# Substitutions in a nanobody against a DUF4276 family protein

The surface covered by this nanobody centred on a helix and a neighbouring loop of its target, a DUF4276 family protein from Bacteroidota. Several acidic side chains lay there beside a patch of leucine and isoleucine. All structures and binding outcomes here came from computation, and none from experiment.

Target sequence: MNDNTIIGVISEGPADRAVITNVLKCTLGIDDANIRALLPINKTDETDRARIKGNDEFGGWSSVKNECIEKKIINQFLAIDGQDFIIIHLDTAEASQYGVLRIPEKNDNYAVNLRELVVEIIDGWLENQEVIDSTLHAVAVEEIDAWLLTIYDVGKDSCKSTDPKKKLGFILGKNQINSTSDYDNYLKLSKPFSKPKEVKRNKFSDFNASLKEFINEVITKTKS

Starting nanobody: QVQLQESGGGLVQPGGSLRLSCAASGLIARSNLMSWYRQAPGKERELVATTAARRDVTQYADSVKGRFTISRDNAKNTVSLQMNSLKPEDTAVYYCNLLDFSSSSDADYWGQGTQVTVSS

The predicted pose of the binder on its target:
């Protein structure tokens, strides 16, 4: 990967982007400066922050859907040399609300099957093949918190957790660790994803297939 | 507009096989889900099988797993349902469905249906 390459992130929220950032740093060997917040906007104490909170009341997935369909920010970002990839993040916890007709059976293929349905839906919103070819799908089964559980609930398959956020909060609370779901805290909590020795030792992606599939897609698409 | 045309229905004895086909015409989005549904007399329409246009994912109703196989030809915008080991309870009108995600409101298209009758 070229050190000047910038990857744009469209996510349901800033905490999701923080986790994705650390995964990319290890997977691609890039710096935080190479990762740009496209949606929601990474600004403090501004009218835009108040607007983002209003969007949270209407569901983070709906903001992602609307941008995928309209592509206003996406097209502006991809038009610039060195800005070749975007990440689209969705949690699958609300997948039945944005297009999954039947949630797959919770067998060994659950996470992969659900991810593939959501990827089909995202690519349907994007429609344009060149945009689709530039898209990396951070589809978290069933929340980004389930990716964090691969760090904090060691050895357990987190794709089948019914409430990953609540489970994560319980585990962190027992260890007196802050569980607030904001950018800075989730960047700290997800730090092990950014460390090659930790990733090699712990094999986090073996414990959530949606994380594994995202990492595989990132490697496959960015090496071409 | 998308139009769907089913074919391949008919009368078959228990244990027999049929192959249904559904051809989609019109302006068809590259990403979509194509599905087979069925409706028996006096019952609600139920999902039988689904396949995605781009991703390698299929779903089956529990009652047809191992007996039915959905397949798809994207070049012809055609979906097929191979139905083996047919039982009387498979008797229904089978409907083709296409779900299109390319607009701000998801578009849902239905065929007119094809009758499958399994009887001795």
């Amino acid at each position: 990967m070229n050190d000047n390459t910038i990857i744009g992130v469209i996510s349901e929220g800033p905490a999701d982007r923080a986790v994705i950032t650390n995964v990319l740093k290890c997977t691609l060997g890039i710096d935080d400066a190479n990762i740009r917040a496209l949606l929601p906007i990474n600004k403090t104490d501004e009218t835009d922050r108040a607007r983002i909170k209003g969007n949270d009341e209407f569901g983070g997935w709906s903001s992602v859907k609307n941008e995928c369909i309209e592509k206003k920010i996406i097209n502006q970002f991809l038009a610039i040399d060195g800005q070749d990839f975007i990440i689209i993040h969705l949690d699958t916890a609300e997948a039945s609300q944005y297009g999954v007709l039947r949630i797959p059976e919770k067998n060994d293929n659950y996470a992969v099957n659900l991810r593939e349905l959501v990827v089909e839906i995202i690519d349907g919103w994007l429609e344009n093949q060149e945009v689709i070819d530039s898209t990396l799908h951070a589809v978290a089964v069933e929340e980004i918190d389930a990716w964090l559980l691969t760090i904090y609930d060691v050895g357990k398959d987190s794709c089948k957790s019914t409430d990953p956020k609540k489970k994560l909060g319980f585990i962190l609370g027992k260890n007196q660790i802050n569980s607030t779901s904001d950018y800075d805290n989730y960047l700290k909590l997800s730090k092990p994803f950014s460390k090659p020795k930790e990733v090699k030792r712990n094999k986090f992606s073996d414990f959530n297939a949606s994380l594994k599939e995202f990492i595989n897609e990132v490697i496959t698409k960015t090496k071409s | 507009q998308v139009q769907l045309q089913e074919s391949g229905g008919g009368l078959v004895q228990p244990g027999g096989s049929l192959r249904l086909s559904c051809a989609a015409s019109g302006l068809i989005a590259r990403s979509n889900l194509m599905s087979w549904y069925r409706q028996a007399p006096g019952k609600e329409r139920e999902l039988v099988a689904t396949t995605a246009a781009r991703r390698d994912v299929t779903q089956y109703a529990d009652s047809v797993k191992g007996r039915f196989t959905i397949s798809r030809d994207n070049a012809k915008n055609t979906v097929s349902l191979q139905m083996n080991s047919l039982k009387p309870e498979d008797t229904a009108v089978y409907y083709c469905n296409l779900l299109d995600f390319s607009s701000s409101s998801d578009a849902d298209y239905w065929g007119q249906g094809t009758q499958v009758t399994v009887s001795s």

Residues are numbered sequentially along each chain, without an antibody numbering scheme. At the start, the nanobody's CDR1 and CDR2 loops made backbone hydrogen bonds to target Glu120, while CDR3 rested against target Leu101, Ile121, Gly124 and Glu127. Each mutant carried substitutions in the nanobody and was compared with its parent, the best design up to that point.

## Arg54Lys and Arg55Tyr

Lysine in place of Arg54, with tyrosine in place of Arg55, was predicted to be very unfavorable for binding. In CDR2, Arg54 had hydrogen-bonded to target Gln129, and Arg55 had formed a salt bridge with target Glu116. The mutant could not be placed reliably, perhaps partly because tyrosine lacks the charge for that bridge.

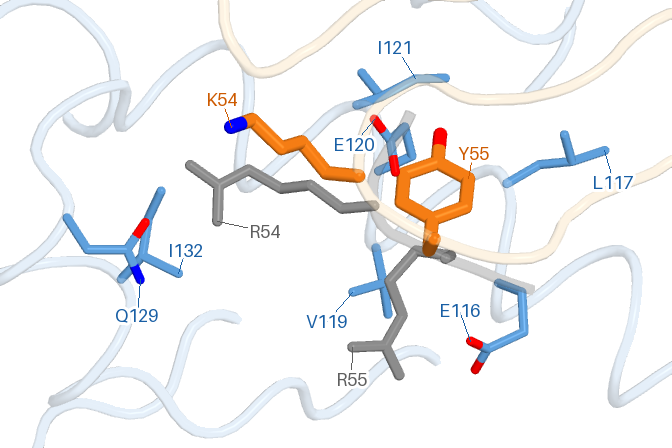
Lysine and tyrosine in place of Arg54 and Arg55, laid onto the parent's pose, with old side chains gray, new ones orange and target residues, including Glu116, Glu120 and Gln129, blue. Here and below, any dashes link polar atoms that lie close in one sampled model; the description keeps to bonds found in a majority of the models.

## Asn32His

With histidine in place of Asn32, predicted binding went up, and the mutant became the parent. Both residues hydrogen-bonded to target Glu120 through the CDR1 backbone, so the contacts did not explain the gain.

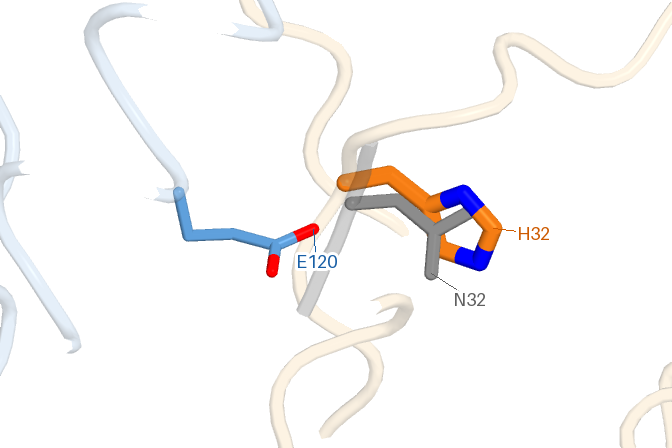
Histidine in place of Asn32, beside target Glu120.

## Ser31Arg and Asp106Thr

Arginine in place of Ser31, with threonine in place of Asp106, greatly impaired modelled binding. Ser31 had touched target Asp123, and arginine added salt bridges to it and to Glu120. In CDR3, threonine met target Leu101 but gave up the aspartate's salt bridge to target Lys65. The nanobody shifted, bringing its Tyr37 against target Arg102 and breaking contacts made by its His32, Leu33 and Leu47. The new charge pairs apparently could not offset the losses.

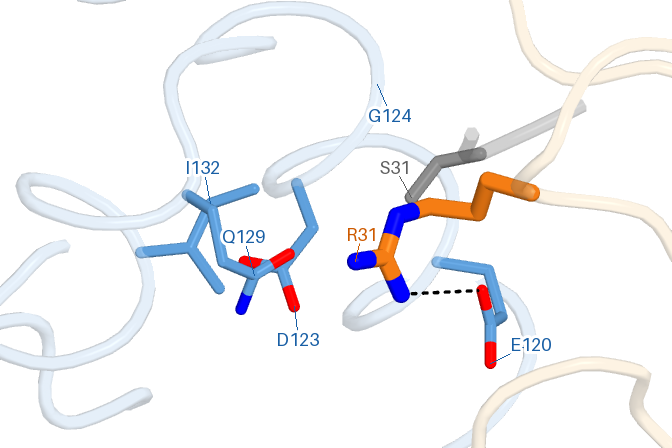
Arginine in place of Ser31, near target Glu120 and Asp123.

## Leu33Phe

Phenylalanine in place of Leu33: a much worse predicted binder. The CDR1 leucine had lain against target Leu101, and the mutant had no dependable pose. The larger ring may have been hard to accommodate in this parent.

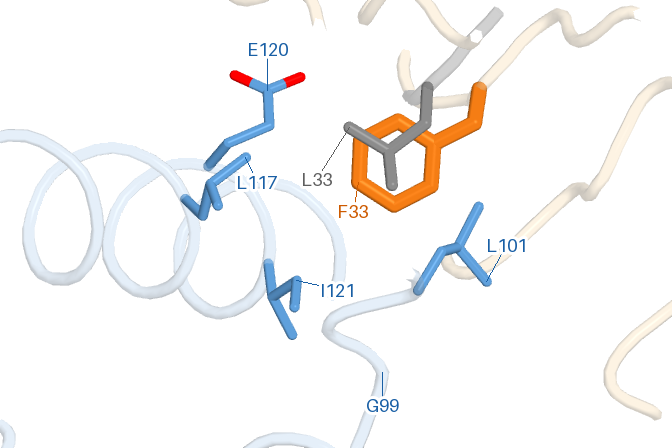
Phenylalanine in place of Leu33, near target Leu101, Leu117 and Ile121.

## Leu33Phe and Arg54Gln

Phenylalanine in place of Leu33, with glutamine in place of Arg54, was computed to be highly favorable for binding, and both were carried forward. Where leucine had reached only target Leu101, the ring also met Leu117, Glu120 and Ile121, plausibly burying more of the hydrophobic patch. Gln54 lost the hydrogen bond to target Gln129, but kept the backbone bond to Glu120 and nestled against that residue. Nanobody Gln59 traded its bond to target Arg102 for contact with Pro104.

Only Gln54 distinguished this mutant from the previous one, so the ring's success depended on position 54. The contacts did not show why, and glutamine was never tried alone.

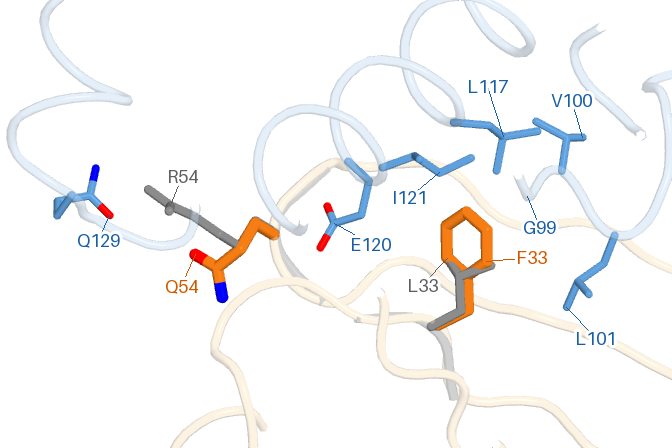
Phenylalanine and glutamine in place of Leu33 and Arg54, with target Leu101, Leu117, Glu120 and Ile121.

## Phe33Thr and Gln59Leu

With threonine in place of Phe33 and leucine in place of Gln59, expected binding fell steeply. Phe33 had covered the hydrophobic patch, and Gln59 in CDR2 had touched target Pro104 and Leu117. No convincing complex emerged, possibly because small, polar threonine could not fill the ring's space.

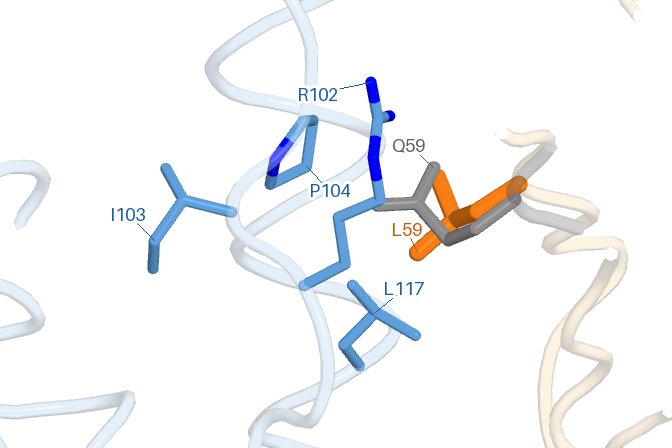
Leucine in place of Gln59, laid onto the parent's pose near target Pro104 and Leu117.

## Ser102Leu and Ser104Gln

Leucine in place of Ser102, with glutamine in place of Ser104, severely weakened predicted binding. Leucine kept the CDR3 contact with target Glu127, but glutamine lost the backbone hydrogen bond to target Lys65 and found no steady partner. That loss may have mattered, and gains elsewhere, including a salt bridge from nanobody Arg55 to target Asp123, did not compensate.

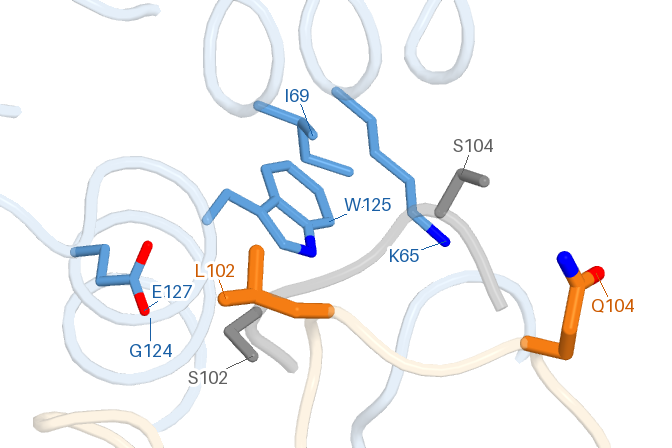
Leucine and glutamine in place of Ser102 and Ser104, with target Lys65 and Glu127.

## Ala53Arg and Ser104Asn

Arginine in place of Ala53 and asparagine in place of Ser104: a far worse binder in the model. The original small residues had made backbone hydrogen bonds to target Glu120 and Lys65, respectively. The mutant's placement was uncertain, and either larger side chain might have disturbed its loop.

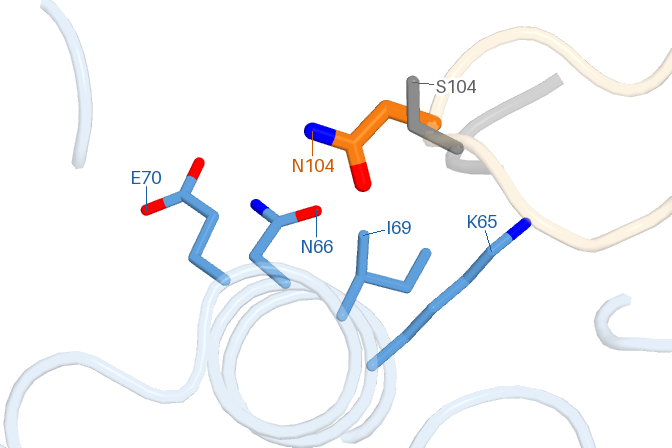
Asparagine in place of Ser104, near target Lys65 and Ile69.

## Phe33Trp and Ser104Asn

Tryptophan in place of Phe33, with asparagine in place of Ser104, was strongly unfavorable for predicted binding. No reliable pose remained. Tryptophan may have been too bulky for the site around target Leu101 and Ile121, although replacing the serine that bonded to target Lys65 could also have been responsible.

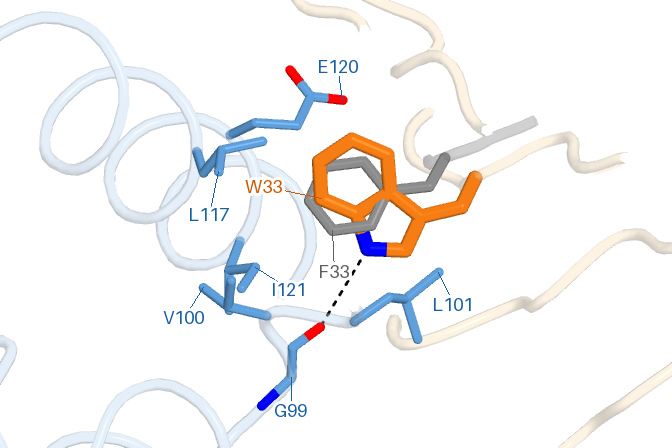
Tryptophan in place of Phe33, near target Leu101, Leu117 and Ile121.

## Arg55Trp and Ser102His

With tryptophan in place of Arg55 and histidine in place of Ser102, computed binding dropped sharply. Arg55 had stretched along target Glu116, Val119 and Glu120, while Ser102 had touched target Glu127. The mutant found no settled position, consistent with a need for positive charge beside the acidic helix, though neither substitution was isolated.

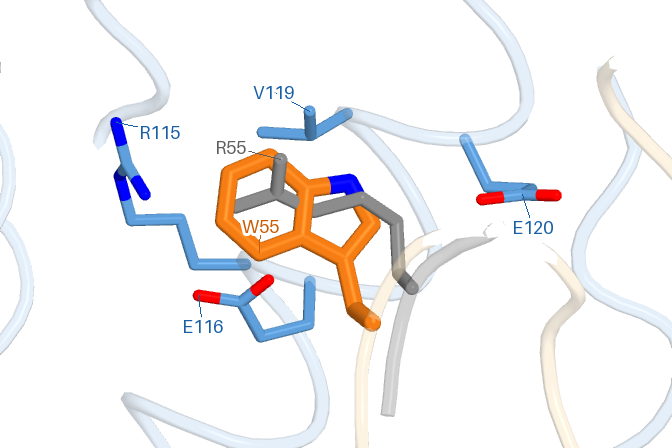
Tryptophan in place of Arg55, near target Glu116, Val119 and Glu120.

## His32Tyr and Ala53Gln

Tyrosine in place of His32, with glutamine in place of Ala53, badly impaired predicted binding. Both original residues had held target Glu120 through their backbones. The mutant gave no trustworthy pose, suggesting that extra bulk may have disrupted this arrangement.

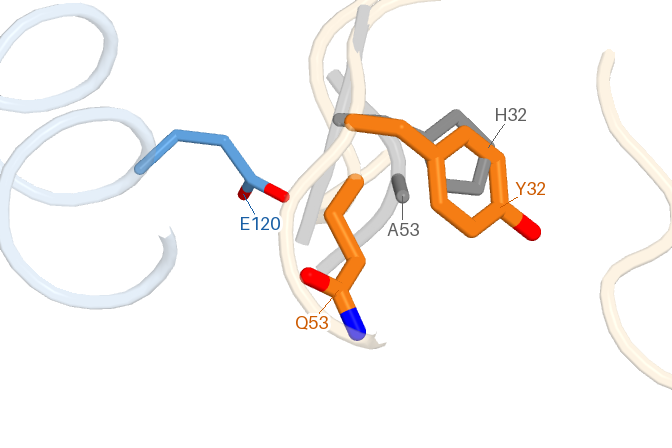
Tyrosine and glutamine in place of His32 and Ala53, laid onto the parent's pose beside target Glu120.

## Ala53Leu and Leu99Tyr

Leucine in place of Ala53 and tyrosine in place of Leu99: a much poorer predicted binder. Ala53 had bonded to target Glu120, and Leu99 in CDR3 had leaned on target Leu101. Crowding at either site could explain why no clear binding position emerged.

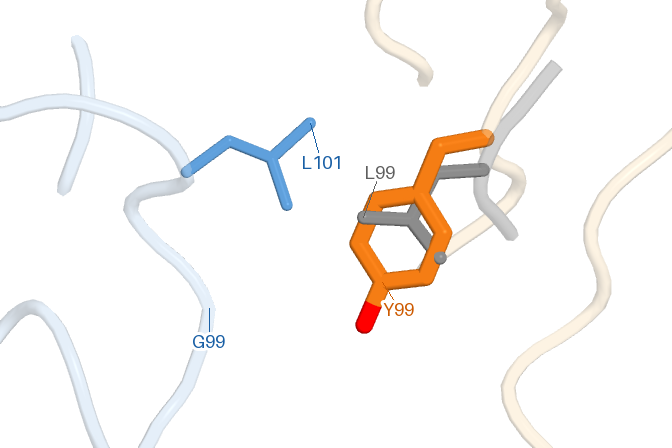
Tyrosine in place of Leu99, near target Gly99 and Leu101.

## Gln59Val and Leu99Lys

Valine in place of Gln59, with lysine in place of Leu99, was favorable for modelled binding, and this mutant became the parent. Valine kept the contacts with target Pro104 and Leu117 and added Arg102, suggesting that a compact nonpolar group suited the spot. Lysine still touched target Leu101, presumably through its hydrocarbon stem. Their contributions could not be separated.

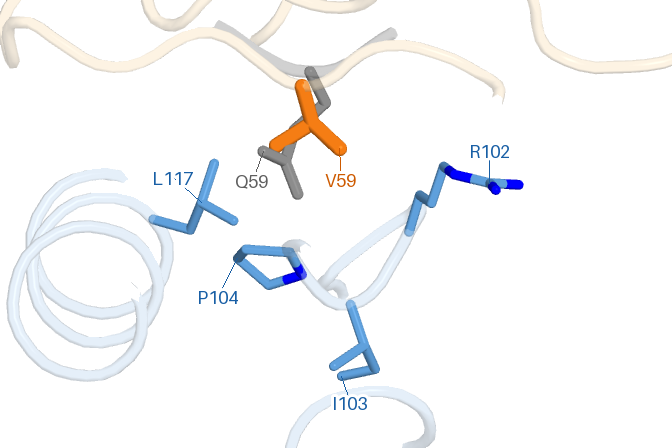
Valine in place of Gln59, near target Arg102, Pro104 and Leu117.

## Ala53Tyr and Arg55Val

With tyrosine in place of Ala53 and valine in place of Arg55, predicted binding went far down. Both positions had bonded to target Glu120, and the mutant could not be positioned with confidence. Added bulk at 53 and loss of the charge facing target Glu116 were both plausible causes.

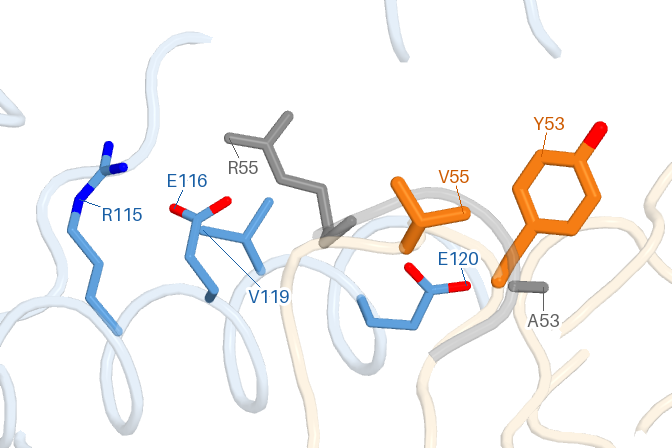
Tyrosine and valine in place of Ala53 and Arg55, laid onto the parent's pose near target Glu116 and Glu120.

## Phe101Trp and Ser103Gly

Tryptophan in place of Phe101, with glycine in place of Ser103, hardly moved predicted binding, so the parent was retained. The larger CDR3 ring stayed on target Ile121 and Gly124, leaving Gly99 and reaching Glu120 and Trp125. Glycine, like serine, only grazed target Ile69.

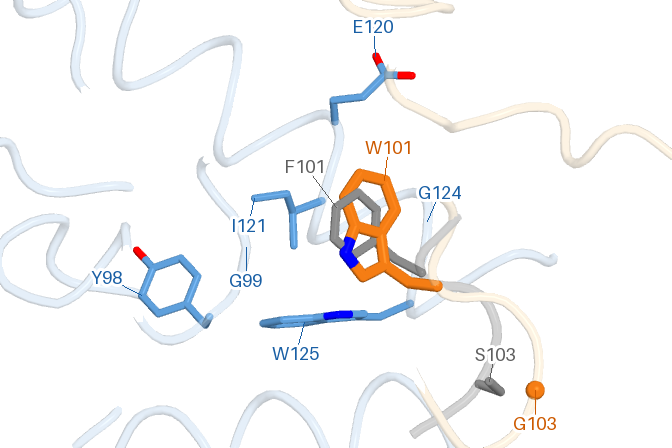
Tryptophan and glycine in place of Phe101 and Ser103, with target Ile121, Gly124 and Trp125.

## Val57Ile and Phe101Tyr

Isoleucine in place of Val57 and tyrosine in place of Phe101: a far weaker binder by prediction. In CDR2, isoleucine kept target Glu116 and Leu117 but lost Asn113. Tyrosine gained a hydrogen bond to the backbone of target Gly99 but left Gly124. Nanobody Ser31, Phe33 and Val59 also lost contacts, so these conservative substitutions seemed to loosen the wider fit.

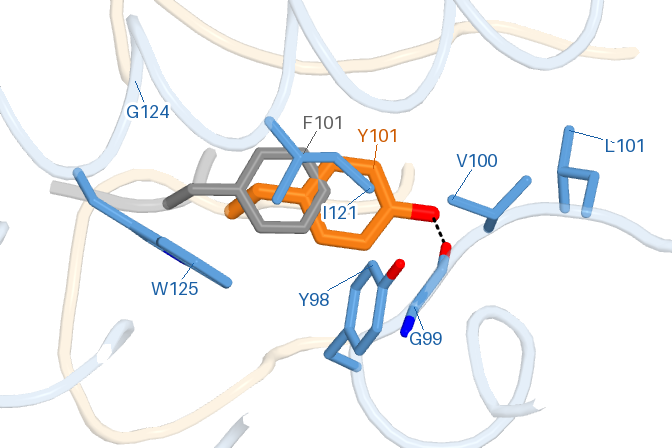
Tyrosine in place of Phe101, near target Gly99, Ile121 and Gly124.

## Ala52His and Val57Tyr

Histidine in place of Ala52, with tyrosine in place of Val57, was very unfavorable for computed binding. Ala52 had sat against target Glu120, and Val57 against target Asn113, Glu116 and Leu117. No credible pose was found, perhaps because the rings held CDR2 away from the helix.

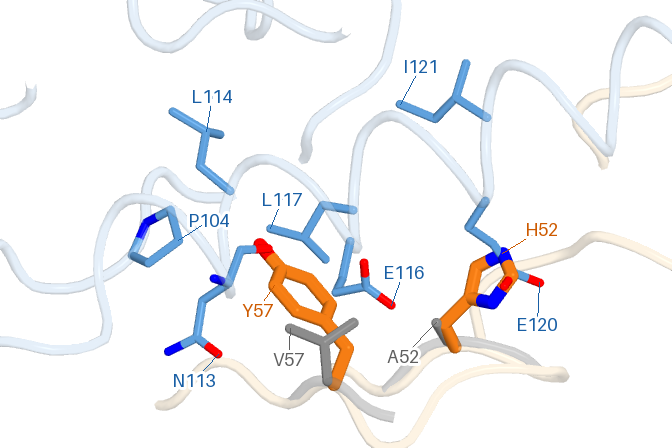
Histidine and tyrosine in place of Ala52 and Val57, laid onto the parent's pose near target Asn113, Leu117 and Glu120.

## The resulting design

The best design carried His32, Phe33, Gln54, Val59 and Lys99, and was predicted to bind far better than the starting nanobody.

Final sequence: QVQLQESGGGLVQPGGSLRLSCAASGLIARSHFMSWYRQAPGKERELVATTAAQRDVTVYADSVKGRFTISRDNAKNTVSLQMNSLKPEDTAVYYCNLKDFSSSSDADYWGQGTQVTVSS

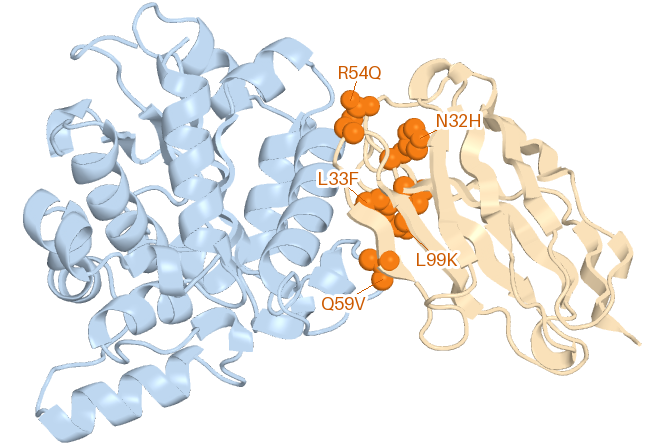
The final complex, with the target pale blue, the nanobody pale orange and side chains changed from the start as orange spheres.

## What the target wanted from a binder

The predictions favored surrounding target Glu120 with backbone hydrogen bonds from nanobody His32, Ala53, Gln54 and Arg55. On the hydrophobic patch, they favored phenylalanine at nanobody position 33 when accompanied by Gln54, phenylalanine or tryptophan at 101, and compact valines at 57 and 59, the latter introduced alongside Lys99. Salt bridges completed the interface, joining nanobody Arg55, Asp62, Lys65 and Asp106 to target Glu116, Arg102, Glu105 and Lys65, respectively.

The predictions argued against enlarging nanobody Ala52, Ala53, Val57 or Ser104, replacing Phe33 with threonine or tryptophan, and removing the charge of Arg55 or Asp106. These cautions all came from paired substitutions, so individual blame remained uncertain. A new salt bridge or hydrogen bond was not enough where the existing fit was disturbed.